Student: The target is N-acetylmuramoyl-L-alanine amidase, with this sequence: MRNINEIIIHCSATREGQDISVDTIREWHVDGRGWSDIGYHFYIELDGSIKKGRDIDKTGAHCKGHNRNSVGICYCGGVESDGKTPKDTRTPIQKESLIHVLKTLKAMYPEAIIYSHNEFANKACPSFDATGEYKNL

The starting design is a 66-residue minibinder: QRELKQPISANFFKVLLETFLKDKATRETQKVSKDGKVIFAETKKLYVYFRLLKSGKWLFIAKRRN

In silico complex, binder last:
């Protein structure tokens, strides 16, 4: 059983409106990078569907130095249609789904703090200020 | 104690069962209404309640155990 004190928000860094399924992400991580499973614990698809990633009892592979005691959540999107420019591409339904997952996790882990991935990495991910947005959740 | 209360999709309801209510001790606490529309369960930390709504969503309520 893992002690969870961080909840870390990611994006797939894929083009706005591009429908990238959890199965595609799993293929990229397993077949593309040779990992044992998808690195995130939850994935929010473009249509707002909440998908299970790696088992929550297992250490993720989503934030170097921060995997052991965290839950990783990724939403589909985070880049403009040009494929390069970071953008908060979350649809209204994806925003709602993120809230549902986060409130559930805060109920399970009331002392866990929600962070943007870029608090810990030199990246634009998750292309919005998740730390600020969820600080009072 | 603060109570979590939110309507959720049928999809997320399934994810919650598979993620947080999967172990044997929690599954043995489950009480299900005759029509299958109300579910109560207990984790180590939470009392958990689900009610199927007419919309096809589930009302999800969780309250911390003392």
């Amino acid at each position: 059983m893992r002690n969870i004190n961080e909840i870390i928000i990611h994006c797939s860094a894929t083009r706005e409106g591009q429908d990238i399924s959890v199965d595609t992400i799993r293929e990229w991580h397993v077949d593309g990078r040779g990992w044992s499973d998808i690195g995130y614990h939850f994935y929010i698809e473009l249509d707002g569907s909440i998908k299970k990633g790696r088992d929550i009892d297992k250490t993720g592979a989503h934030c170097k130095g921060h995997n052991r005691n965290s839950v990783g959540i990724c939403y589909c999107g985070g880049v403009e249609s040009d494929g390069k420019t970071p953008k908060d591409t979350r649809t209204p339904i994806q925003k709602e789904s993120l809230i549902h997952v986060l409130k559930t996790l805060k109920a399970m882990y009331p002392e866990a703090i929600i962070y943007s991935h870029n608090e810990f990495a030199n990246k634009a991910c998750p292309s919005f200020d998740a730390t600020g947005e969820y600080k009072n959740l | 104690q603060r109570e979590l209360k939110q309507p959720i999709s049928a999809n997320f309801f399934k994810v919650l069962l598979e993620t947080f209510l999967k172990d044997k001790a929690t599954r043995e606490t489950q009480k299900v209404s005759k029509d299958g529309k109300v579910i109560f369960a207990e984790t180590k930390k939470l009392y958990v309640y689900f009610r199927l709504l007419k919309s096809g969503k589930w009302l999800f309520i969780a309250k911390r155990r003392n």

How does it sit?

Tutor: Every structure and outcome here is a prediction from modeled complexes, with nothing measured. The binder's first helix lays F12 against target I50, H100 and V101, and V15, T19 and F20 against target F42. Binder N11 hydrogen-bonds to the backbone of target I50, while binder K22 pairs with target D55 and D57. The binder's strands bring L4, Q6, P7, L46, F60 and R64 to the target stretch from H100 to P110, which is mostly helix.

Student: What happens with F12→L and L16→R in the binder?

Tutor: This mutant ranks far worse and has no reliable pose. Both positions lie in the first helix, where F12 rests on target I50, H100 and V101, and L16 grazes target T104. Shrinking the ring or placing a charge beside it could each disturb that largely nonpolar patch.

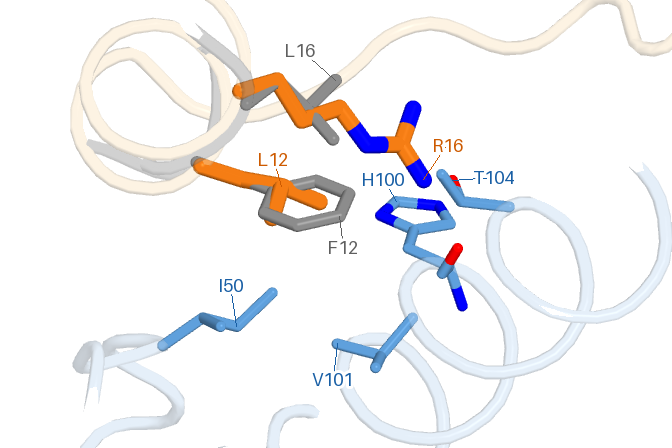
F12→L and L16→R, overlaid on the earlier pose, near target I50, H100, V101 and T104, with old side chains gray, new ones orange and target residues blue. Each close-up shows one of several predicted models, with close polar atoms joined by dashes; some don't hold up in repeat predictions, and the text doesn't count them.

Student: And Q6→R with F12→M?

Tutor: Predicted binding is much weaker, with no dependable placement. Binder Q6, in the first strand, hydrogen-bonds to target T104 and the backbone of H100. Arginine brings extra length and charge there, while methionine replaces F12's broad ring with a flexible chain. Either could be responsible.

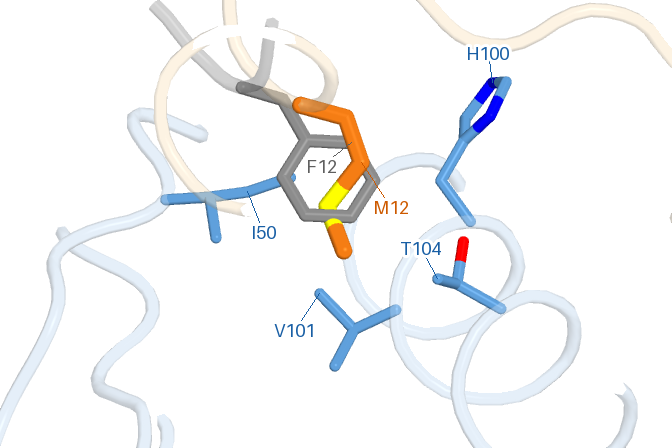
F12→M beside target I50, H100, V101 and T104.

Student: What about L4→H with R64→P?

Tutor: The calculation strongly disfavors the pair and leaves the pose uncertain. Binder L4 leans on target K103, and R64 hydrogen-bonds to the backbone of target A107 and touches P110. Histidine is more polar than leucine, and proline cannot donate that bond and may distort the fourth strand.

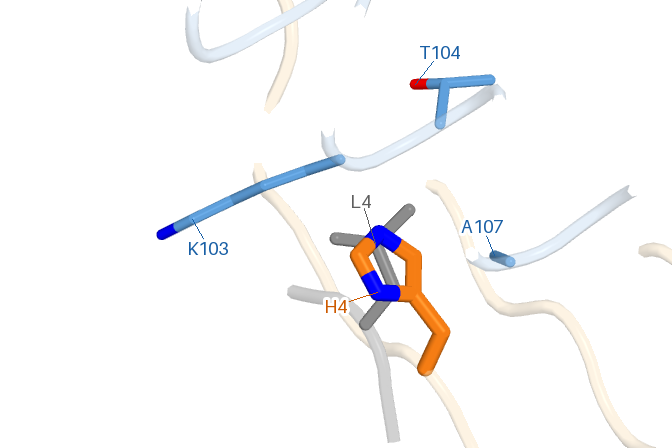
L4→H beside target K103, T104 and A107.

Student: How does T19→I fare?

Tutor: It is expected to help, and becomes the best design so far. In the first helix, threonine touches target F42 and I56, whereas isoleucine touches only F42. Binder V15 also loses target F42, and binder F20 loses I56. The contacts alone don't explain the gain, though a fully nonpolar side chain plausibly suits the aromatic ring better than a hydroxyl does.

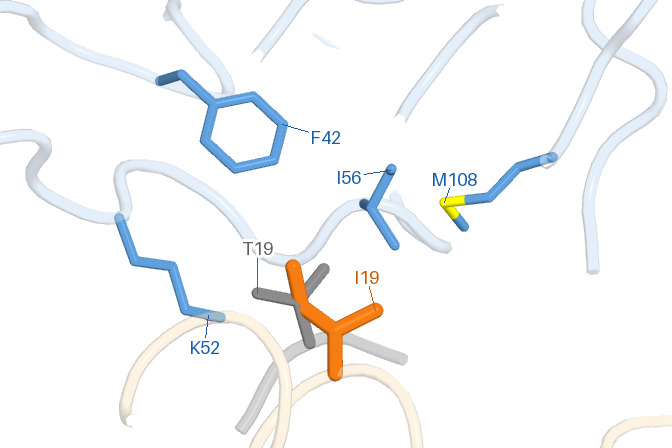
T19→I among target F42, K52, I56 and M108.

Student: With I19 carried forward, what do F12→P and K22→R do?

Tutor: They rank far below the best design so far, with no trustworthy pose. Proline removes F12's ring and may strain the helix. Arginine keeps the charge K22 offers target D55 and D57, so I suspect the proline, though the pair cannot establish that.

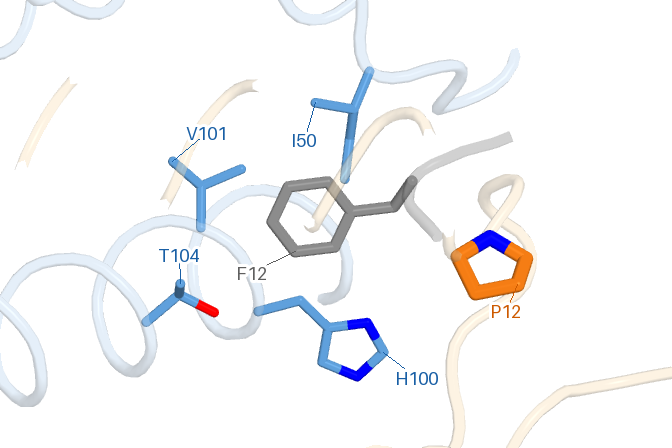
F12→P, overlaid on the earlier pose, near target I50, H100, V101 and T104.

Student: What about N11→D?

Tutor: It is predicted to be strongly deleterious, and the pose becomes unreliable. Binder N11 hydrogen-bonds to the backbone of target I50. Aspartate is similar in size but lacks the amide's donor group, so it probably cannot satisfy a backbone carbonyl.

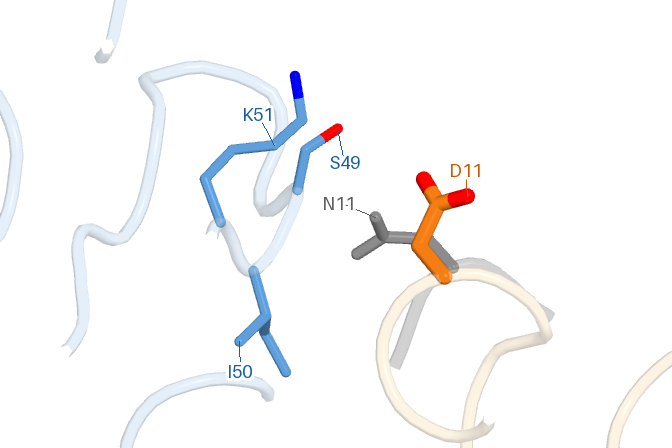
N11→D beside target S49, I50 and K51.

Student: And N11→E together with K22→L?

Tutor: Predicted binding is far weaker. Binder E11 gives up the backbone bond to target I50, instead hydrogen-bonding to S49 and forming a salt bridge with K51. Leucine loses K22's salt bridges to target D55 and D57. Elsewhere, binder V15 gains target F42 and K52, and I19 gains M108, while L16 leaves T104. The new contacts apparently don't compensate for the lost ones.

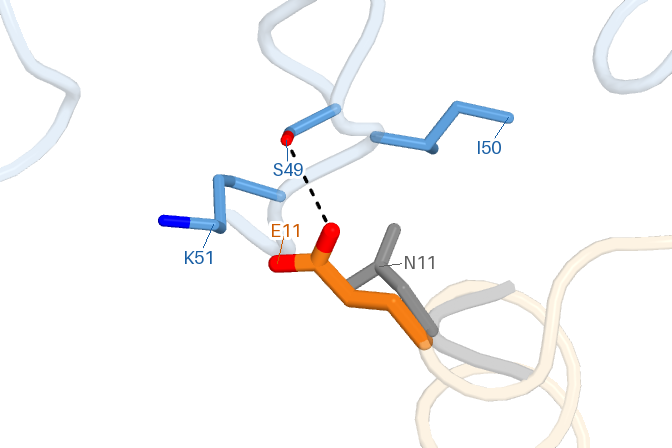
N11→E beside target S49, I50 and K51.

Student: What does F20→N do?

Tutor: It is expected to hurt badly, leaving no credible pose. In the best design so far, this helix residue lies against target M108. A small polar amide is probably a poor substitute for a ring beside that greasy side chain.

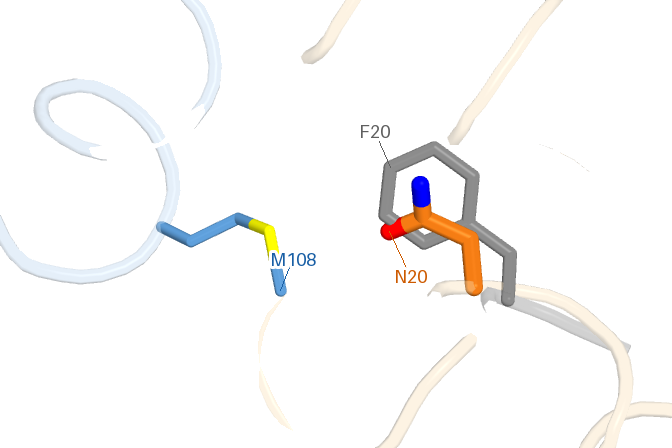
F20→N beside target M108.

Student: How about Q6→N?

Tutor: This mutant ranks much worse, and its placement is uncertain. Glutamine lies along target H100 and hydrogen-bonds to its backbone and to T104. Asparagine keeps the amide but is a carbon shorter, which suggests that reach matters here.

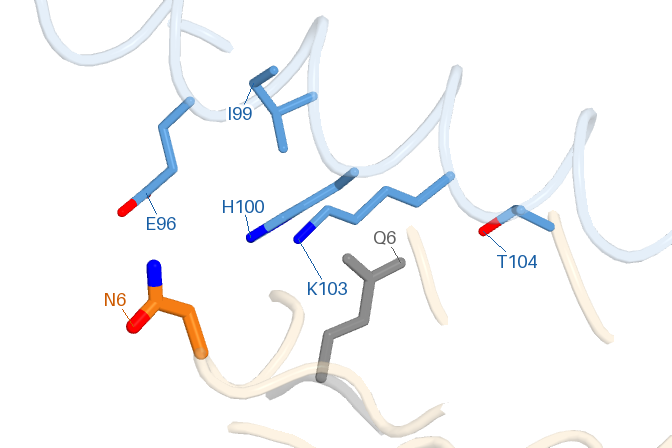
Q6→N, overlaid on the earlier pose, near target E96, I99, H100, K103 and T104.

Student: And I8→F?

Tutor: The calculation heavily disfavors it and gives no firm pose. Binder I8, in the first strand, rests against target H100. Phenylalanine is also hydrophobic, but its larger, flat ring may not fit the same space.

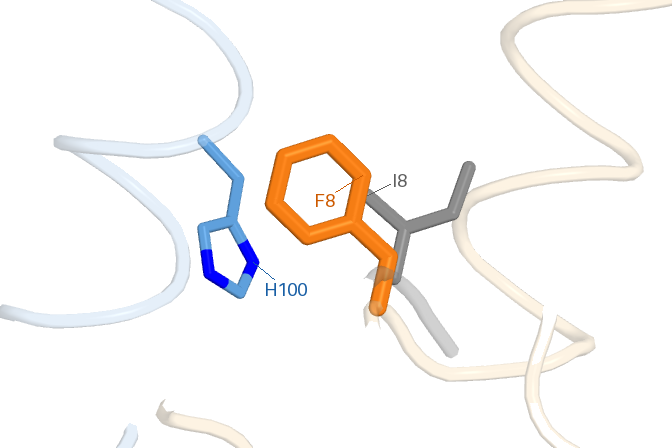
I8→F beside target H100.

Student: What about N11→E by itself?

Tutor: Alone it also ranks far worse, here without a reliable pose, so the earlier drop did not require K22→L. Both acids lack asparagine's donor group, which supports the inference that the bond to target I50's backbone matters.

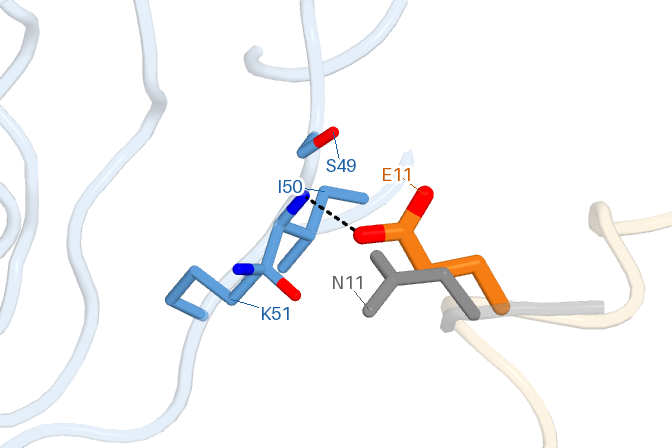
N11→E beside target S49, I50 and K51.

Student: How does E18→I do?

Tutor: Predicted binding falls sharply, and the pose is in doubt. Binder E18, in the first helix, lies against target K52. No salt bridge is modeled, but an acid may still suit that lysine's surroundings better than a branched hydrocarbon.

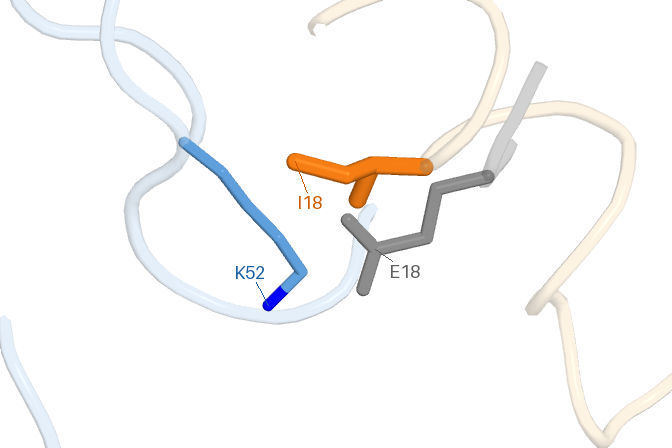
E18→I beside target K52.

Student: And L4→A?

Tutor: That mutation is predicted to be highly deleterious, with no settled placement. Binder L4 covers target K103 and A107 in the best design so far. A lone methyl group probably cannot reach across the lysine's hydrocarbon stem and the alanine.

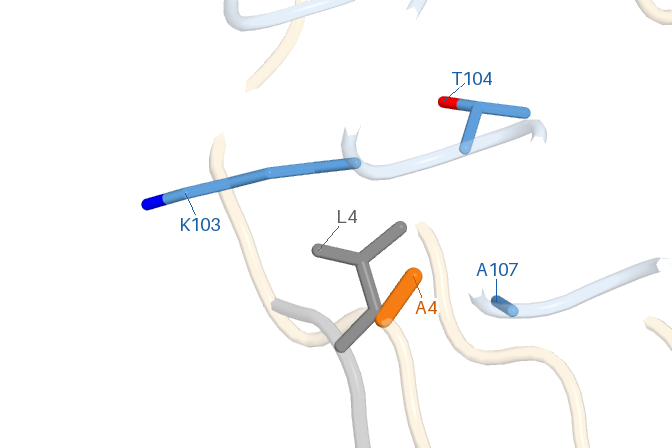
L4→A beside target K103, T104 and A107.

Student: What of L4→Y with L16→T?

Tutor: Together they rank far worse. Tyrosine keeps target K103 but loses A107, and position 16 trades packing on target T104 for a hydrogen bond to H100. The binder shifts: its F12 gains target E96 and S97, its V15 gains I50, and its Q6 loses H100 and T104. Either mutation could drive this apparently poorer fit.

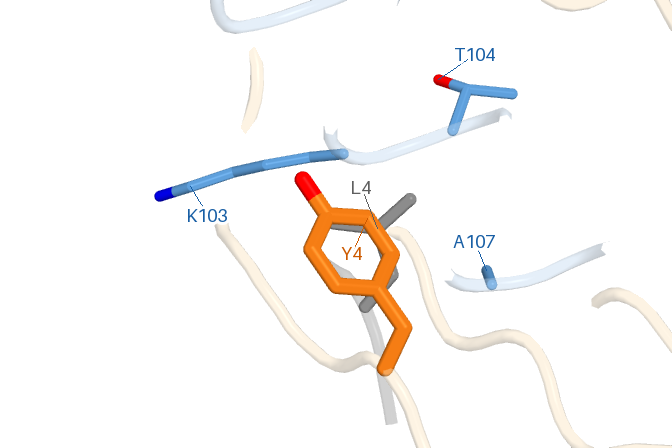
L4→Y beside target K103, T104 and A107.

Student: What happens with Q6→M and F13→A?

Tutor: The calculation favors this mutant, which becomes the best design so far. Methionine gives up Q6's hydrogen bonds and lies against target H100 and K103, so those bonds appear dispensable. Its length and nonpolar surface may supply the reach that asparagine lacks. Position 13, in the first helix, has no lasting target contact before or after, and binder K22 loses its salt bridge to target D57. Neither mutation appears alone, so the credit stays with the pair.

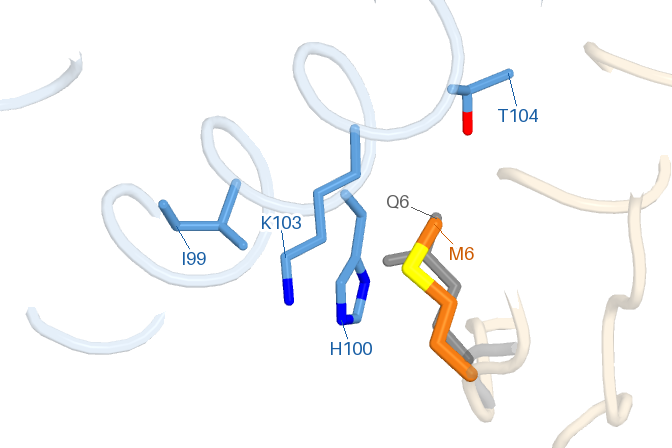
Q6→M among target I99, H100, K103 and T104.

Student: Keeping M6 and A13 as well, what about L4→A with D35→S?

Tutor: They are expected to hurt greatly, and no convincing pose emerges. Binder D35 sits in a loop without stable target contact. Since L4→A alone is strongly disfavored in the earlier design, lost packing on target K103 and A107 is the likelier cause.

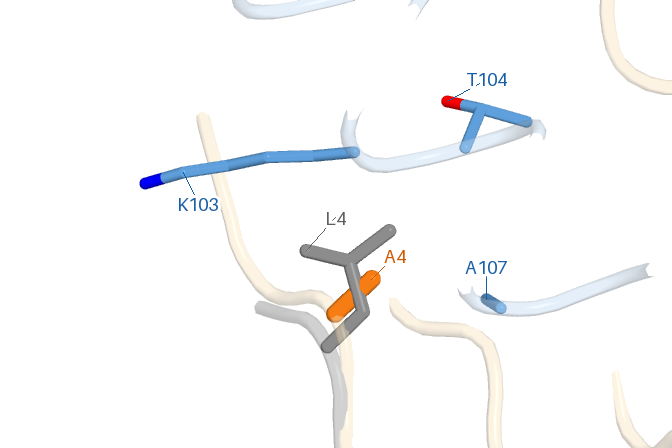
L4→A, overlaid on the earlier pose, near target K103, T104 and A107.

Student: And P7→I?

Tutor: It is predicted to be neutral and is not carried forward. Either side chain at this first-strand position only brushes target H100, which may explain the tolerance. Binder K22 regains its salt bridge to target D57, with no evident benefit.

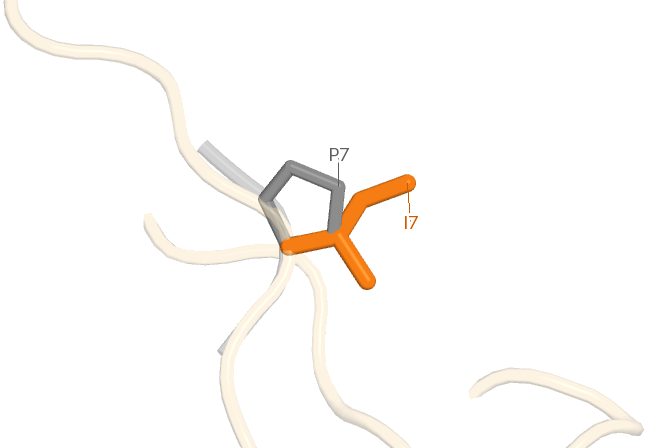
P7→I, with no target residue near enough to be drawn.

Student: Which design comes out best overall?

Tutor: The one carrying Q6→M, F13→A and T19→I, which ranks far better than the start and has a confidently modeled interface: QRELKMPISANFAKVLLEIFLKDKATRETQKVSKDGKVIFAETKKLYVYFRLLKSGKWLFIAKRRN

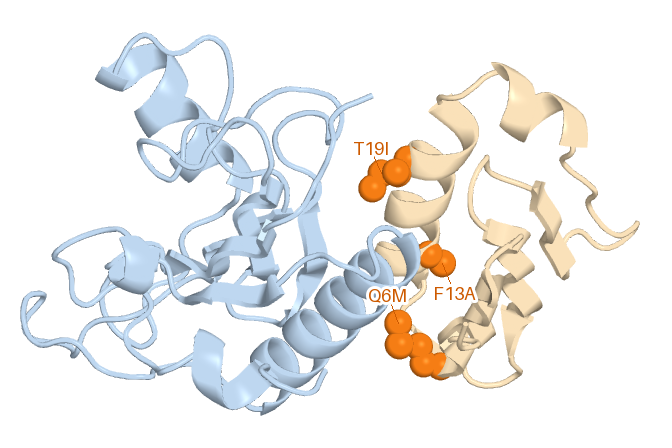
The final complex, with the target pale blue, the binder pale orange and side chains that differ from the start as orange spheres.

Student: So what does this target want from a binder?

Tutor: The predictions favor well-fitted nonpolar side chains along the target helix from H100 to M108. That means binder L4 on K103 and A107, I8 on H100, F20 on M108, and M6, introduced alongside A13, on H100 and K103. Binder I19 is preferred to threonine against target F42. Binder F12 spans target I50, H100, V101 and T104, and every mutant replacing it ranks far worse, though each carries a second mutation. Binder L16, L46 and F60 complete the packing, but their individual contributions are untested.

Among polar residues, the predictions favor the amide of binder N11 for target I50's backbone, and binder E18 beside target K52. Binder K22 pairs with target D55, and R64 bonds to the backbone of A107 and M108, though neither is changed alone.

The calculation advises against acids at binder position 11, alanine at 4, asparagine at 6 or 20, phenylalanine at 8 and isoleucine at 18. Fit appears to matter more here than simply adding hydrophobic bulk or new polar contacts.